Interviewer: What is the target, and where does the binder sit?

Designer: It is the Tn5252 relaxase from Streptococcus. An 87-residue minibinder lies against its helices, on a hydrophobic strip bordered by acidic side chains. All structures and binding effects discussed here are computed, not measured.

Interviewer: The target's sequence is: MIELSNTNKQYQEIKDELVLEIAEIDMKLEETQEKIATLNKMAEVLINLKSEDEIGRKLARYDFSKLNLTESTSLENVNEEIRVLQENLDYYLYEFEKRAIRLEIFVSTLNMEKMFS

The starting binder is: PPATKEELKKLREEAEKEFNELMKEVKRIRKKSPEPLKDPEVKREVQEAVRRYGKRIREIGEKGKDDQDFRVFLKKLVVPALIILAQ

The two are predicted to dock like this:
Amino acid sequence: MIELSNTNKQYQEIKDELVLEIAEIDMKLEETQEKIATLNKMAEVLINLKSEDEIGRKLARYDFSKLNLTESTSLENVNEEIRVLQENLDYYLYEFEKRAIRLEIFVSTLNMEKMFS
Amino acid sequence: PPATKEELKKLREEAEKEFNELMKEVKRIRKKSPEPLKDPEVKREVQEAVRRYGKRIREIGEKGKDDQDFRVFLKKLVVPALIILAQ
């Protein structure tokens, strides 16, 4: 009985660690998405600064100052950063899926043991 | 072929509906016991509801799999279900 209780604490710690890892990955996904959204807005502004549409250019100049962009900000660099962050998203999605499957299996196993004990 | 913007919008709405139905079902199941987190039969019922939800979310995900933002959105709907499962 006491030895089962100690083993149960170790299983609970493993489950808690998986939950924390999943939560950390979820936070990384959200942060990365927010960065991409900001960079997409910057890219749109940089494109529209050279638009043939006068209204589009005026709106882009307003957004340019609102986003604190500088003359050194290049569309090519913004697009490259987006590409790198999109690769990071794919990595985090894969890592999330792996841990979600492990947690589902682990919780299922623990629950079955309790029902037969 | 990749899902259109309008199709992705409908898929997001479908996924949110499935999540809301999961929350209603978990609440209903947990009302069956005064200590639902300690009742193995209640935990089993919740686990099965989460598994059915997971299957439906994966089916929805397949239809929008070429859109990275959609894939991230769906994973965010899975996190609360995993937390419920781990309780």

Every mutation is in the binder, beginning with Q68Y in helix 3. Does this variant retain, exceed or fall short of the starting design's binding?

Designer: Q68 hydrogen-bonds to target D90 and the backbone of Q86, and rests against L89. Predicted binding falls short, and the variant has no reliable placement. Tyrosine probably cannot reproduce glutamine's hydrogen-bond geometry.

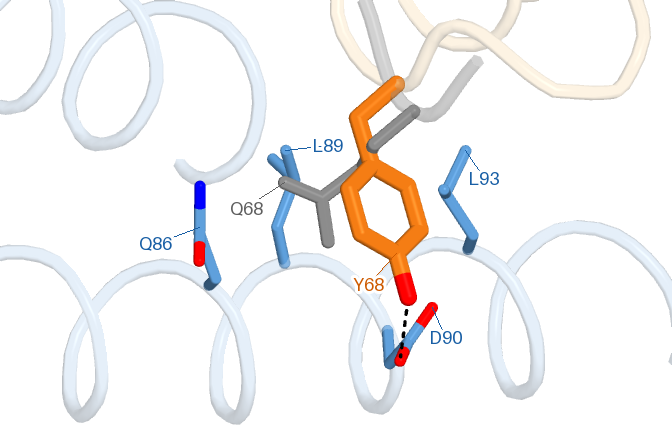
Q68Y with target Q86, L89, D90 and L93; close-ups show the old side chain gray, the new one orange and target residues blue. Here and below, any dashes link polar atoms that lie close in one sampled model; a bond that most other predictions lack is treated as absent in the text.

Interviewer: What is the binding outcome of Q47K with L85R?

Designer: Q47, in helix 2, grazes target S108 and N111, while L85, in helix 3, lies against target E104 and V107. A large reduction is predicted, with no dependable pose. Arginine may suit leucine's partly hydrophobic site poorly, though either mutation could be responsible.

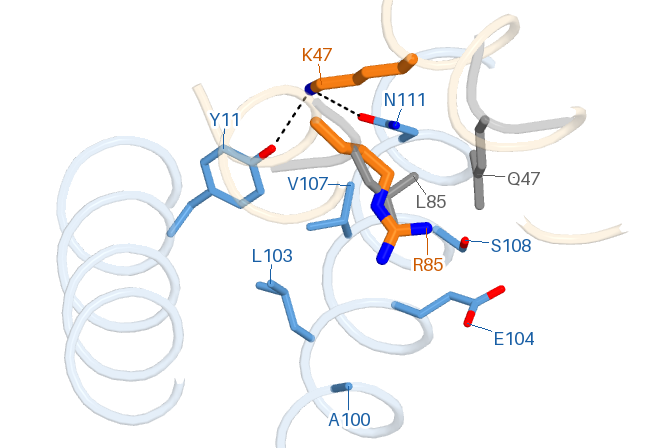
Q47K and L85R with target E104, V107, S108 and N111.

Interviewer: Does R51W with L82Y favor binding or disfavor it?

Designer: R51, in helix 2, forms a salt bridge with target E104, and L82, in helix 3, nestles among target I22, F96 and A100. The pair strongly disfavors modelled binding and leaves the placement uncertain. Tyrosine may crowd that hydrophobic patch, but its effect isn't isolated.

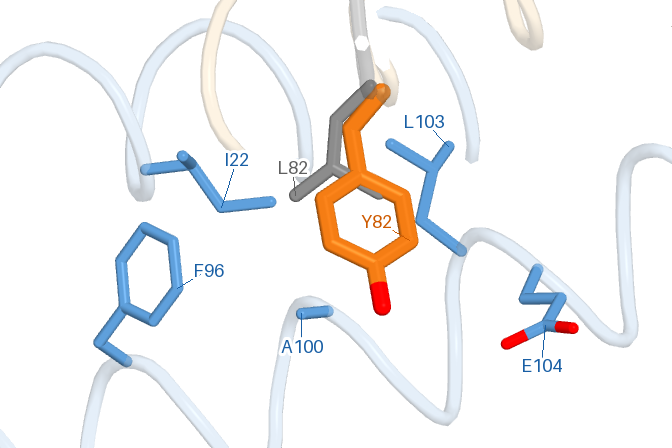
L82Y with target I22, F96, A100 and L103.

Interviewer: Does K43R with R71L match, beat or trail the start?

Designer: K43, in helix 2, sits near the like charge of target K114. R71, in helix 3, pairs with target D90 and leans on L93. The variant trails far behind in predicted binding. Without a trustworthy pose, the contacts cannot say why.

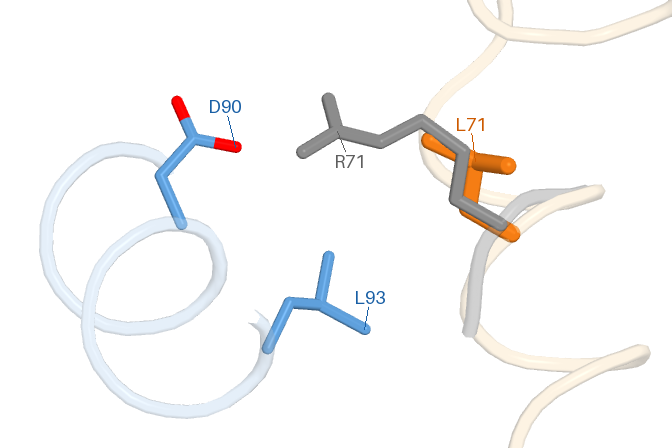
R71L laid onto the earlier pose, with target D90 and L93.

Interviewer: What comes of R44D with Q68R?

Designer: R44, in helix 2, only brushes target N111 and M115, while Q68 has its hydrogen bonds to target Q86 and D90. A reduction in binding is predicted, with no settled pose. Both replacements of Q68 accompany losses, suggesting that its fit matters more than offering target D90 a positive charge, although R44D may contribute.

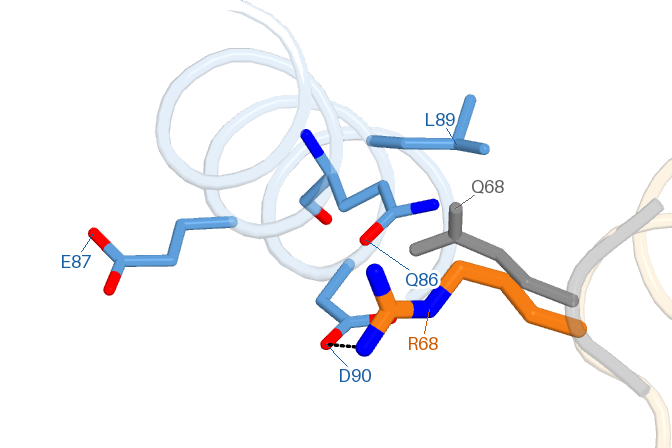
Q68R with target Q86, E87, L89 and D90.

Interviewer: Is binding favored or disfavored by K75R with V79I?

Designer: Both lie in helix 3, K75 against target L93 and F96, and V79 against target D26 and F96. Predicted binding is favored, and this becomes the working design. R75 forms salt bridges with target D26 and E30 and lies along L29 and F96, while I79 keeps valine's partners. Arginine's broad charged tip or isoleucine's extra carbon could account for the gain.

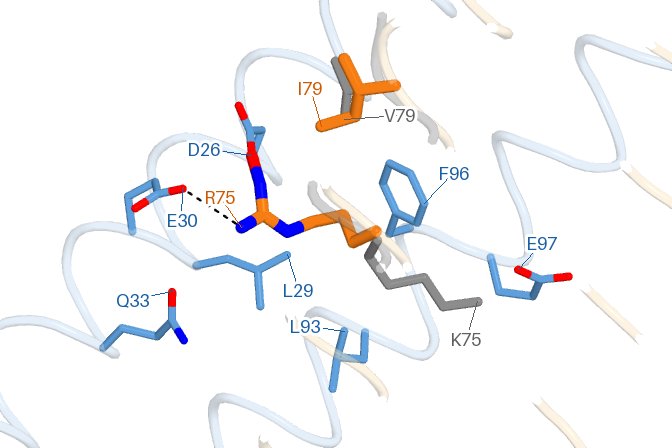
K75R and V79I with target D26, L29, E30 and F96.

Interviewer: Does adding V72M and A86R retain, exceed or fall short of that binding?

Designer: In helix 3, V72 touches target Q33 and L93, and the backbone of A86 hydrogen-bonds to target K15. Computed binding falls far short. M72 adds target L29 and L89, and R86 meets target V19, but binder L82 loses target F96 and A100. The longer side chains may lever the helix out of position.

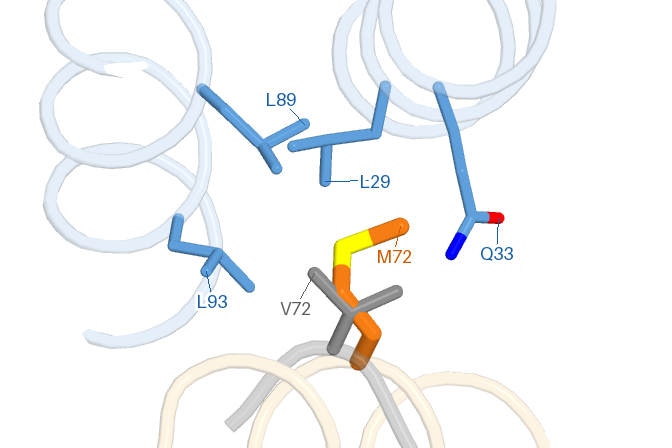
V72M with target L29, Q33, L89 and L93.

Interviewer: What is the outcome of R51W with R71D?

Designer: R51 now just grazes target E104, while R71 still pairs with target D90 and touches L93. A large reduction in binding is predicted. W51 also makes little contact, and D71 keeps target L93 without the salt bridge. Aspartate may be repelled by this acidic surface, though tryptophan could share the blame.

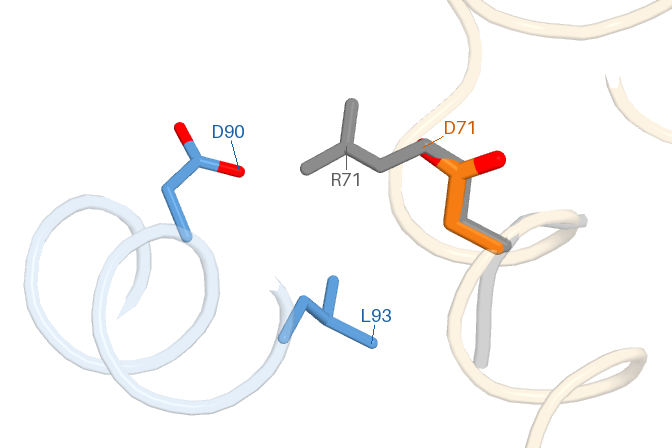
R71D with target D90 and L93.

Interviewer: Does R51K with L82K help binding or hinder it?

Designer: R51 is marginal at target E104, whereas L82 is surrounded by target I22, F96, A100 and L103. The pair greatly hinders predicted binding, and no convincing pose emerges. Burying lysine's charge among hydrophobic residues is the likelier cause.

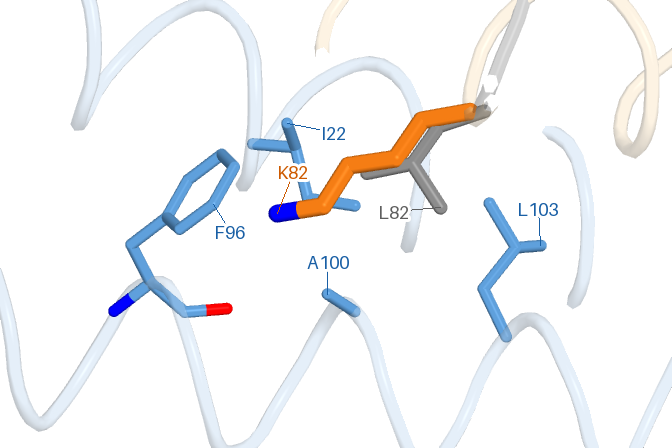
L82K laid onto the earlier pose, with target I22, F96, A100 and L103.

Interviewer: Does R71K with R75D equal, surpass or trail the working design?

Designer: R71 pairs with target D90, and R75 with target D26 and E30. Modelled binding trails by a wide margin, with the placement unresolved. Putting aspartate beside two target acids plausibly turns attraction into repulsion, though R71K isn't tested separately.

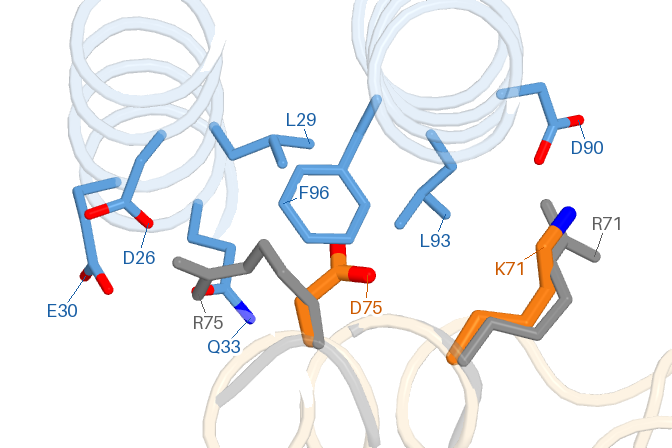
R71K and R75D laid onto the earlier pose, with target D26, E30 and D90.

Interviewer: What does R58L do to binding?

Designer: R58, in helix 2, forms a salt bridge with target E104. The prediction is a large reduction, without a reliable pose. This mutation stands alone, so the arginine matters, probably for a charge pairing that leucine cannot supply.

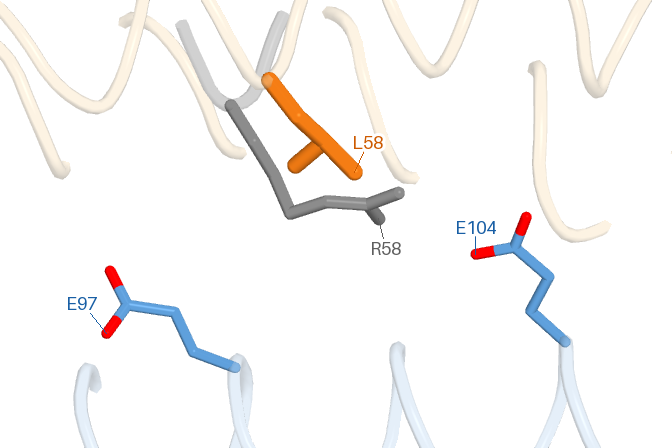
R58L with target E97 and E104.

Interviewer: Does R51L with G54L favor binding or disfavor it?

Designer: R51 hardly reaches target E104, and G54, also in helix 2, has no steady contact. The pair favors predicted binding and joins the working design. Both leucines settle against target E104, and L51 also meets target S108. They may cover the carbon stretch of that glutamate while leaving its charge available to binder R58. Replacing glycine could also steady the helix.

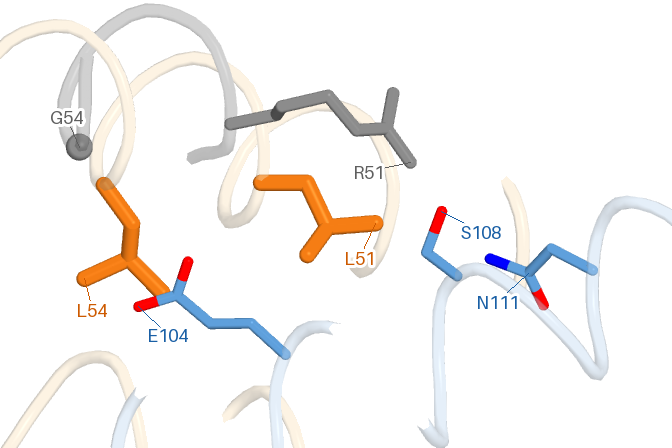
R51L and G54L with target E104, S108 and N111.

Interviewer: Does Q87L retain, exceed or fall short of that binding?

Designer: Q87, at the binder's tail, skims target Q12 and K15. Predicted binding is retained, and the mutation isn't kept. Leucine is equally peripheral, which probably explains the indifference.

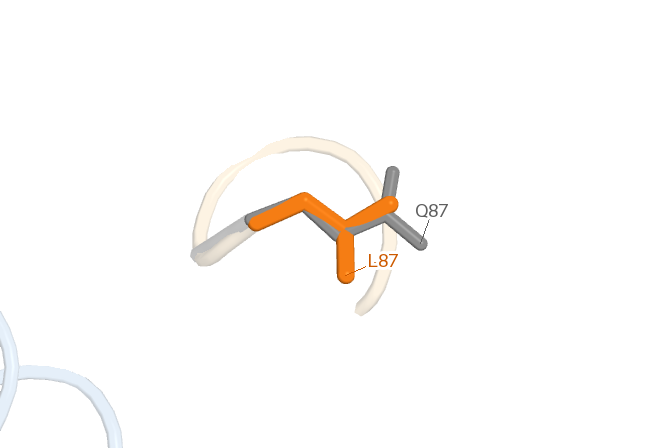
Q87L, with no target residue close enough to be drawn.

Interviewer: What is the outcome of L51E with Q87L?

Designer: L51 rests on target E104 and S108, and Q87 remains at the fringe. A reduction in binding is expected. E51 still touches target E104, bringing like charges together, while L87 has no steady contact. Since Q87L alone changes little, that repulsion is the likely cause.

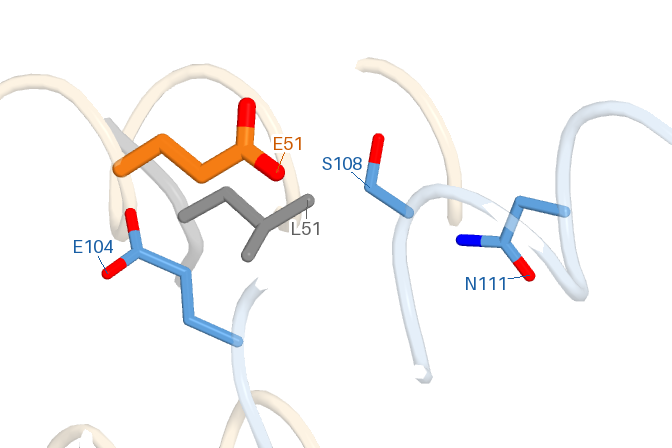
L51E with target E104, S108 and N111.

Interviewer: Does K27A with R75K work for binding or against it?

Designer: K27, in helix 1, has no steady target contact. R75 engages target D26, L29, E30, Q33 and F96. Neither, it seems from the prediction, so the working design stands. A27 stays off the interface, and K75 keeps only target F96. The salt bridges of R75 therefore look less important than their appearance suggests.

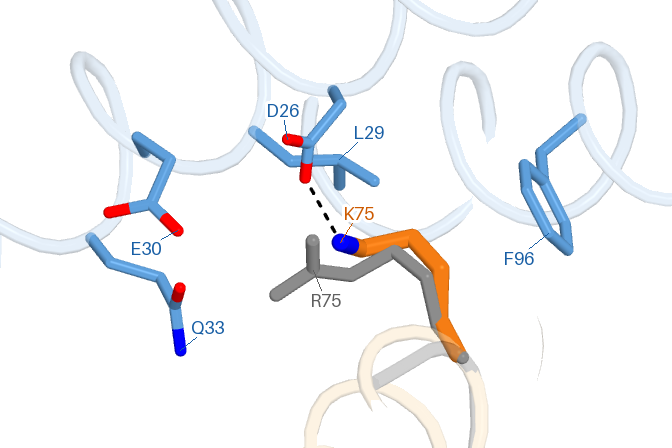
R75K with target D26, E30, Q33 and F96.

Interviewer: Does V72L match, exceed or fall below the working design?

Designer: V72 sits against target Q33, L89 and L93. The variant exceeds it in predicted binding and is carried forward. L72 keeps target Q33 and L93 but loses L89. Leucine favors helices more than valine does, which may help; the contacts alone don't explain the gain.

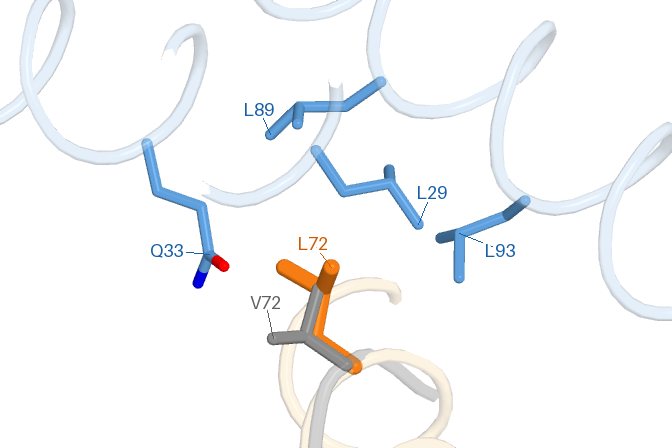
V72L with target L29, Q33, L89 and L93.

Interviewer: What is the binding outcome of L85W?

Designer: L85 fits against target L103, E104 and V107. A large reduction is predicted. W85 trades target E104 for K15, while binder L54 also loses target E104, and binder Q68 its bond to the target backbone. The bulky ring probably shifts the binder's seating.

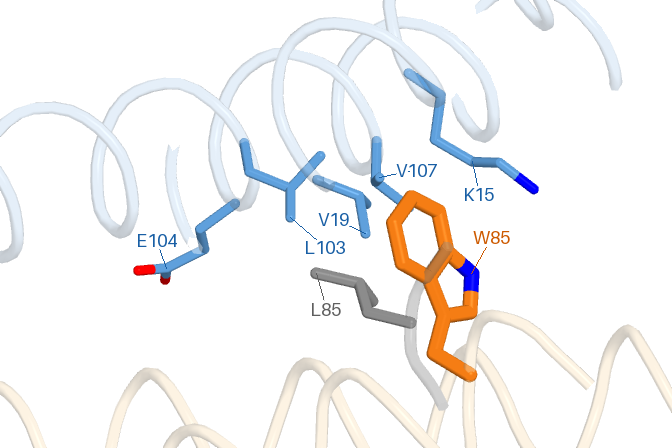
L85W with target K15, L103, E104 and V107.

Interviewer: Does R71P favor binding or disfavor it?

Designer: R71 now pairs with target D90 and E97 and touches L93. Apparently neither: computed binding is about level, and R71 stays. P71 keeps target L93, while binder R58 and K76 gain salt bridges to target E97 and E30, respectively. These may compensate, although proline usually strains a helix.

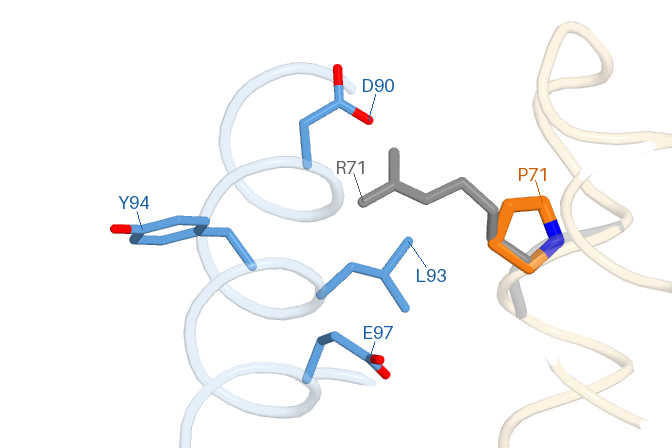
R71P with target D90, L93, Y94 and E97.

Interviewer: Does L82T with A86L retain, exceed or fall short of the working design's binding?

Designer: L82 contacts target I22, F96, A100 and L103, and the backbone of A86 now hydrogen-bonds to target Q12. Predicted binding is retained, and neither mutation is adopted. T82 touches target V19 and L103, while L86 reaches target D16 and V19. The new leucine may offset the packing that threonine gives up.

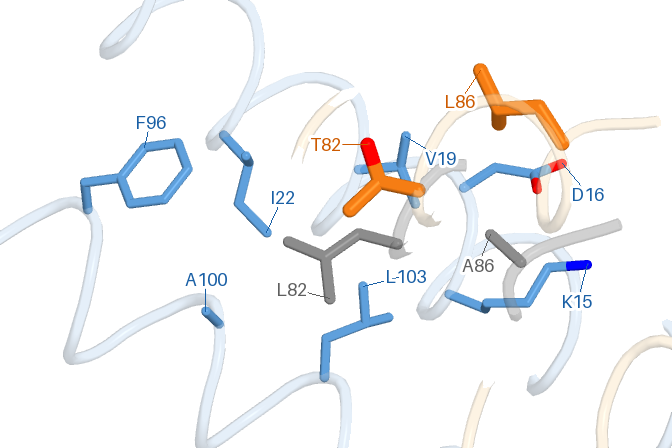
L82T and A86L with target D16, V19, I22, F96 and L103.

Interviewer: Which design comes out best across the trials?

Designer: The one carrying R51L, G54L, V72L, K75R and V79I, which is predicted to bind far better than the start, with a confidently modelled interface. Its sequence is: PPATKEELKKLREEAEKEFNELMKEVKRIRKKSPEPLKDPEVKREVQEAVLRYLKRIREIGEKGKDDQDFRLFLRKLVIPALIILAQ

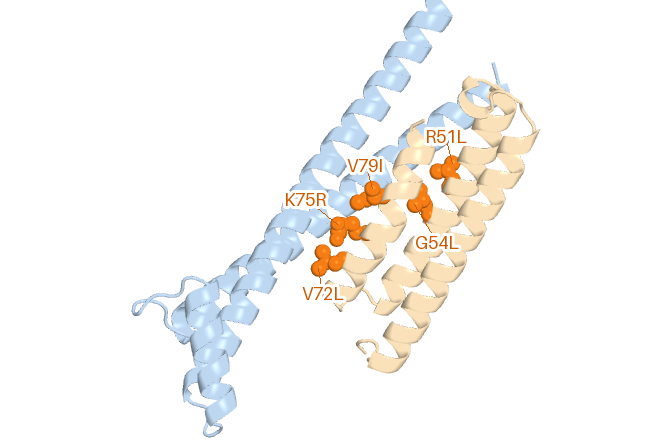
The whole final complex, with the target pale blue, the binder pale orange and side chains that differ from the start as orange spheres.

Interviewer: So what does this target want from a binder?

Designer: The predictions favor medium-sized hydrophobic side chains along helix 3. Binder L72, V78, I79, L82 and L85 cover the strip that includes target I22, L93, F96, A100, L103 and V107, with binder Q68 supplying hydrogen bonds at one end. On helix 2, they favor leucines at 51 and 54 against target E104, and R58 to pair with its charge. Binder position 75 appears to accept arginine or lysine, and the salt bridges of R71 seem replaceable.

They disfavor tryptophan at binder position 85, tyrosine at 68, leucine at 58 and glutamate at 51. Paired mutations also warn, less conclusively, against acids at 71 or 75, positive charge at 82 or 85, and a bulky ring at 82.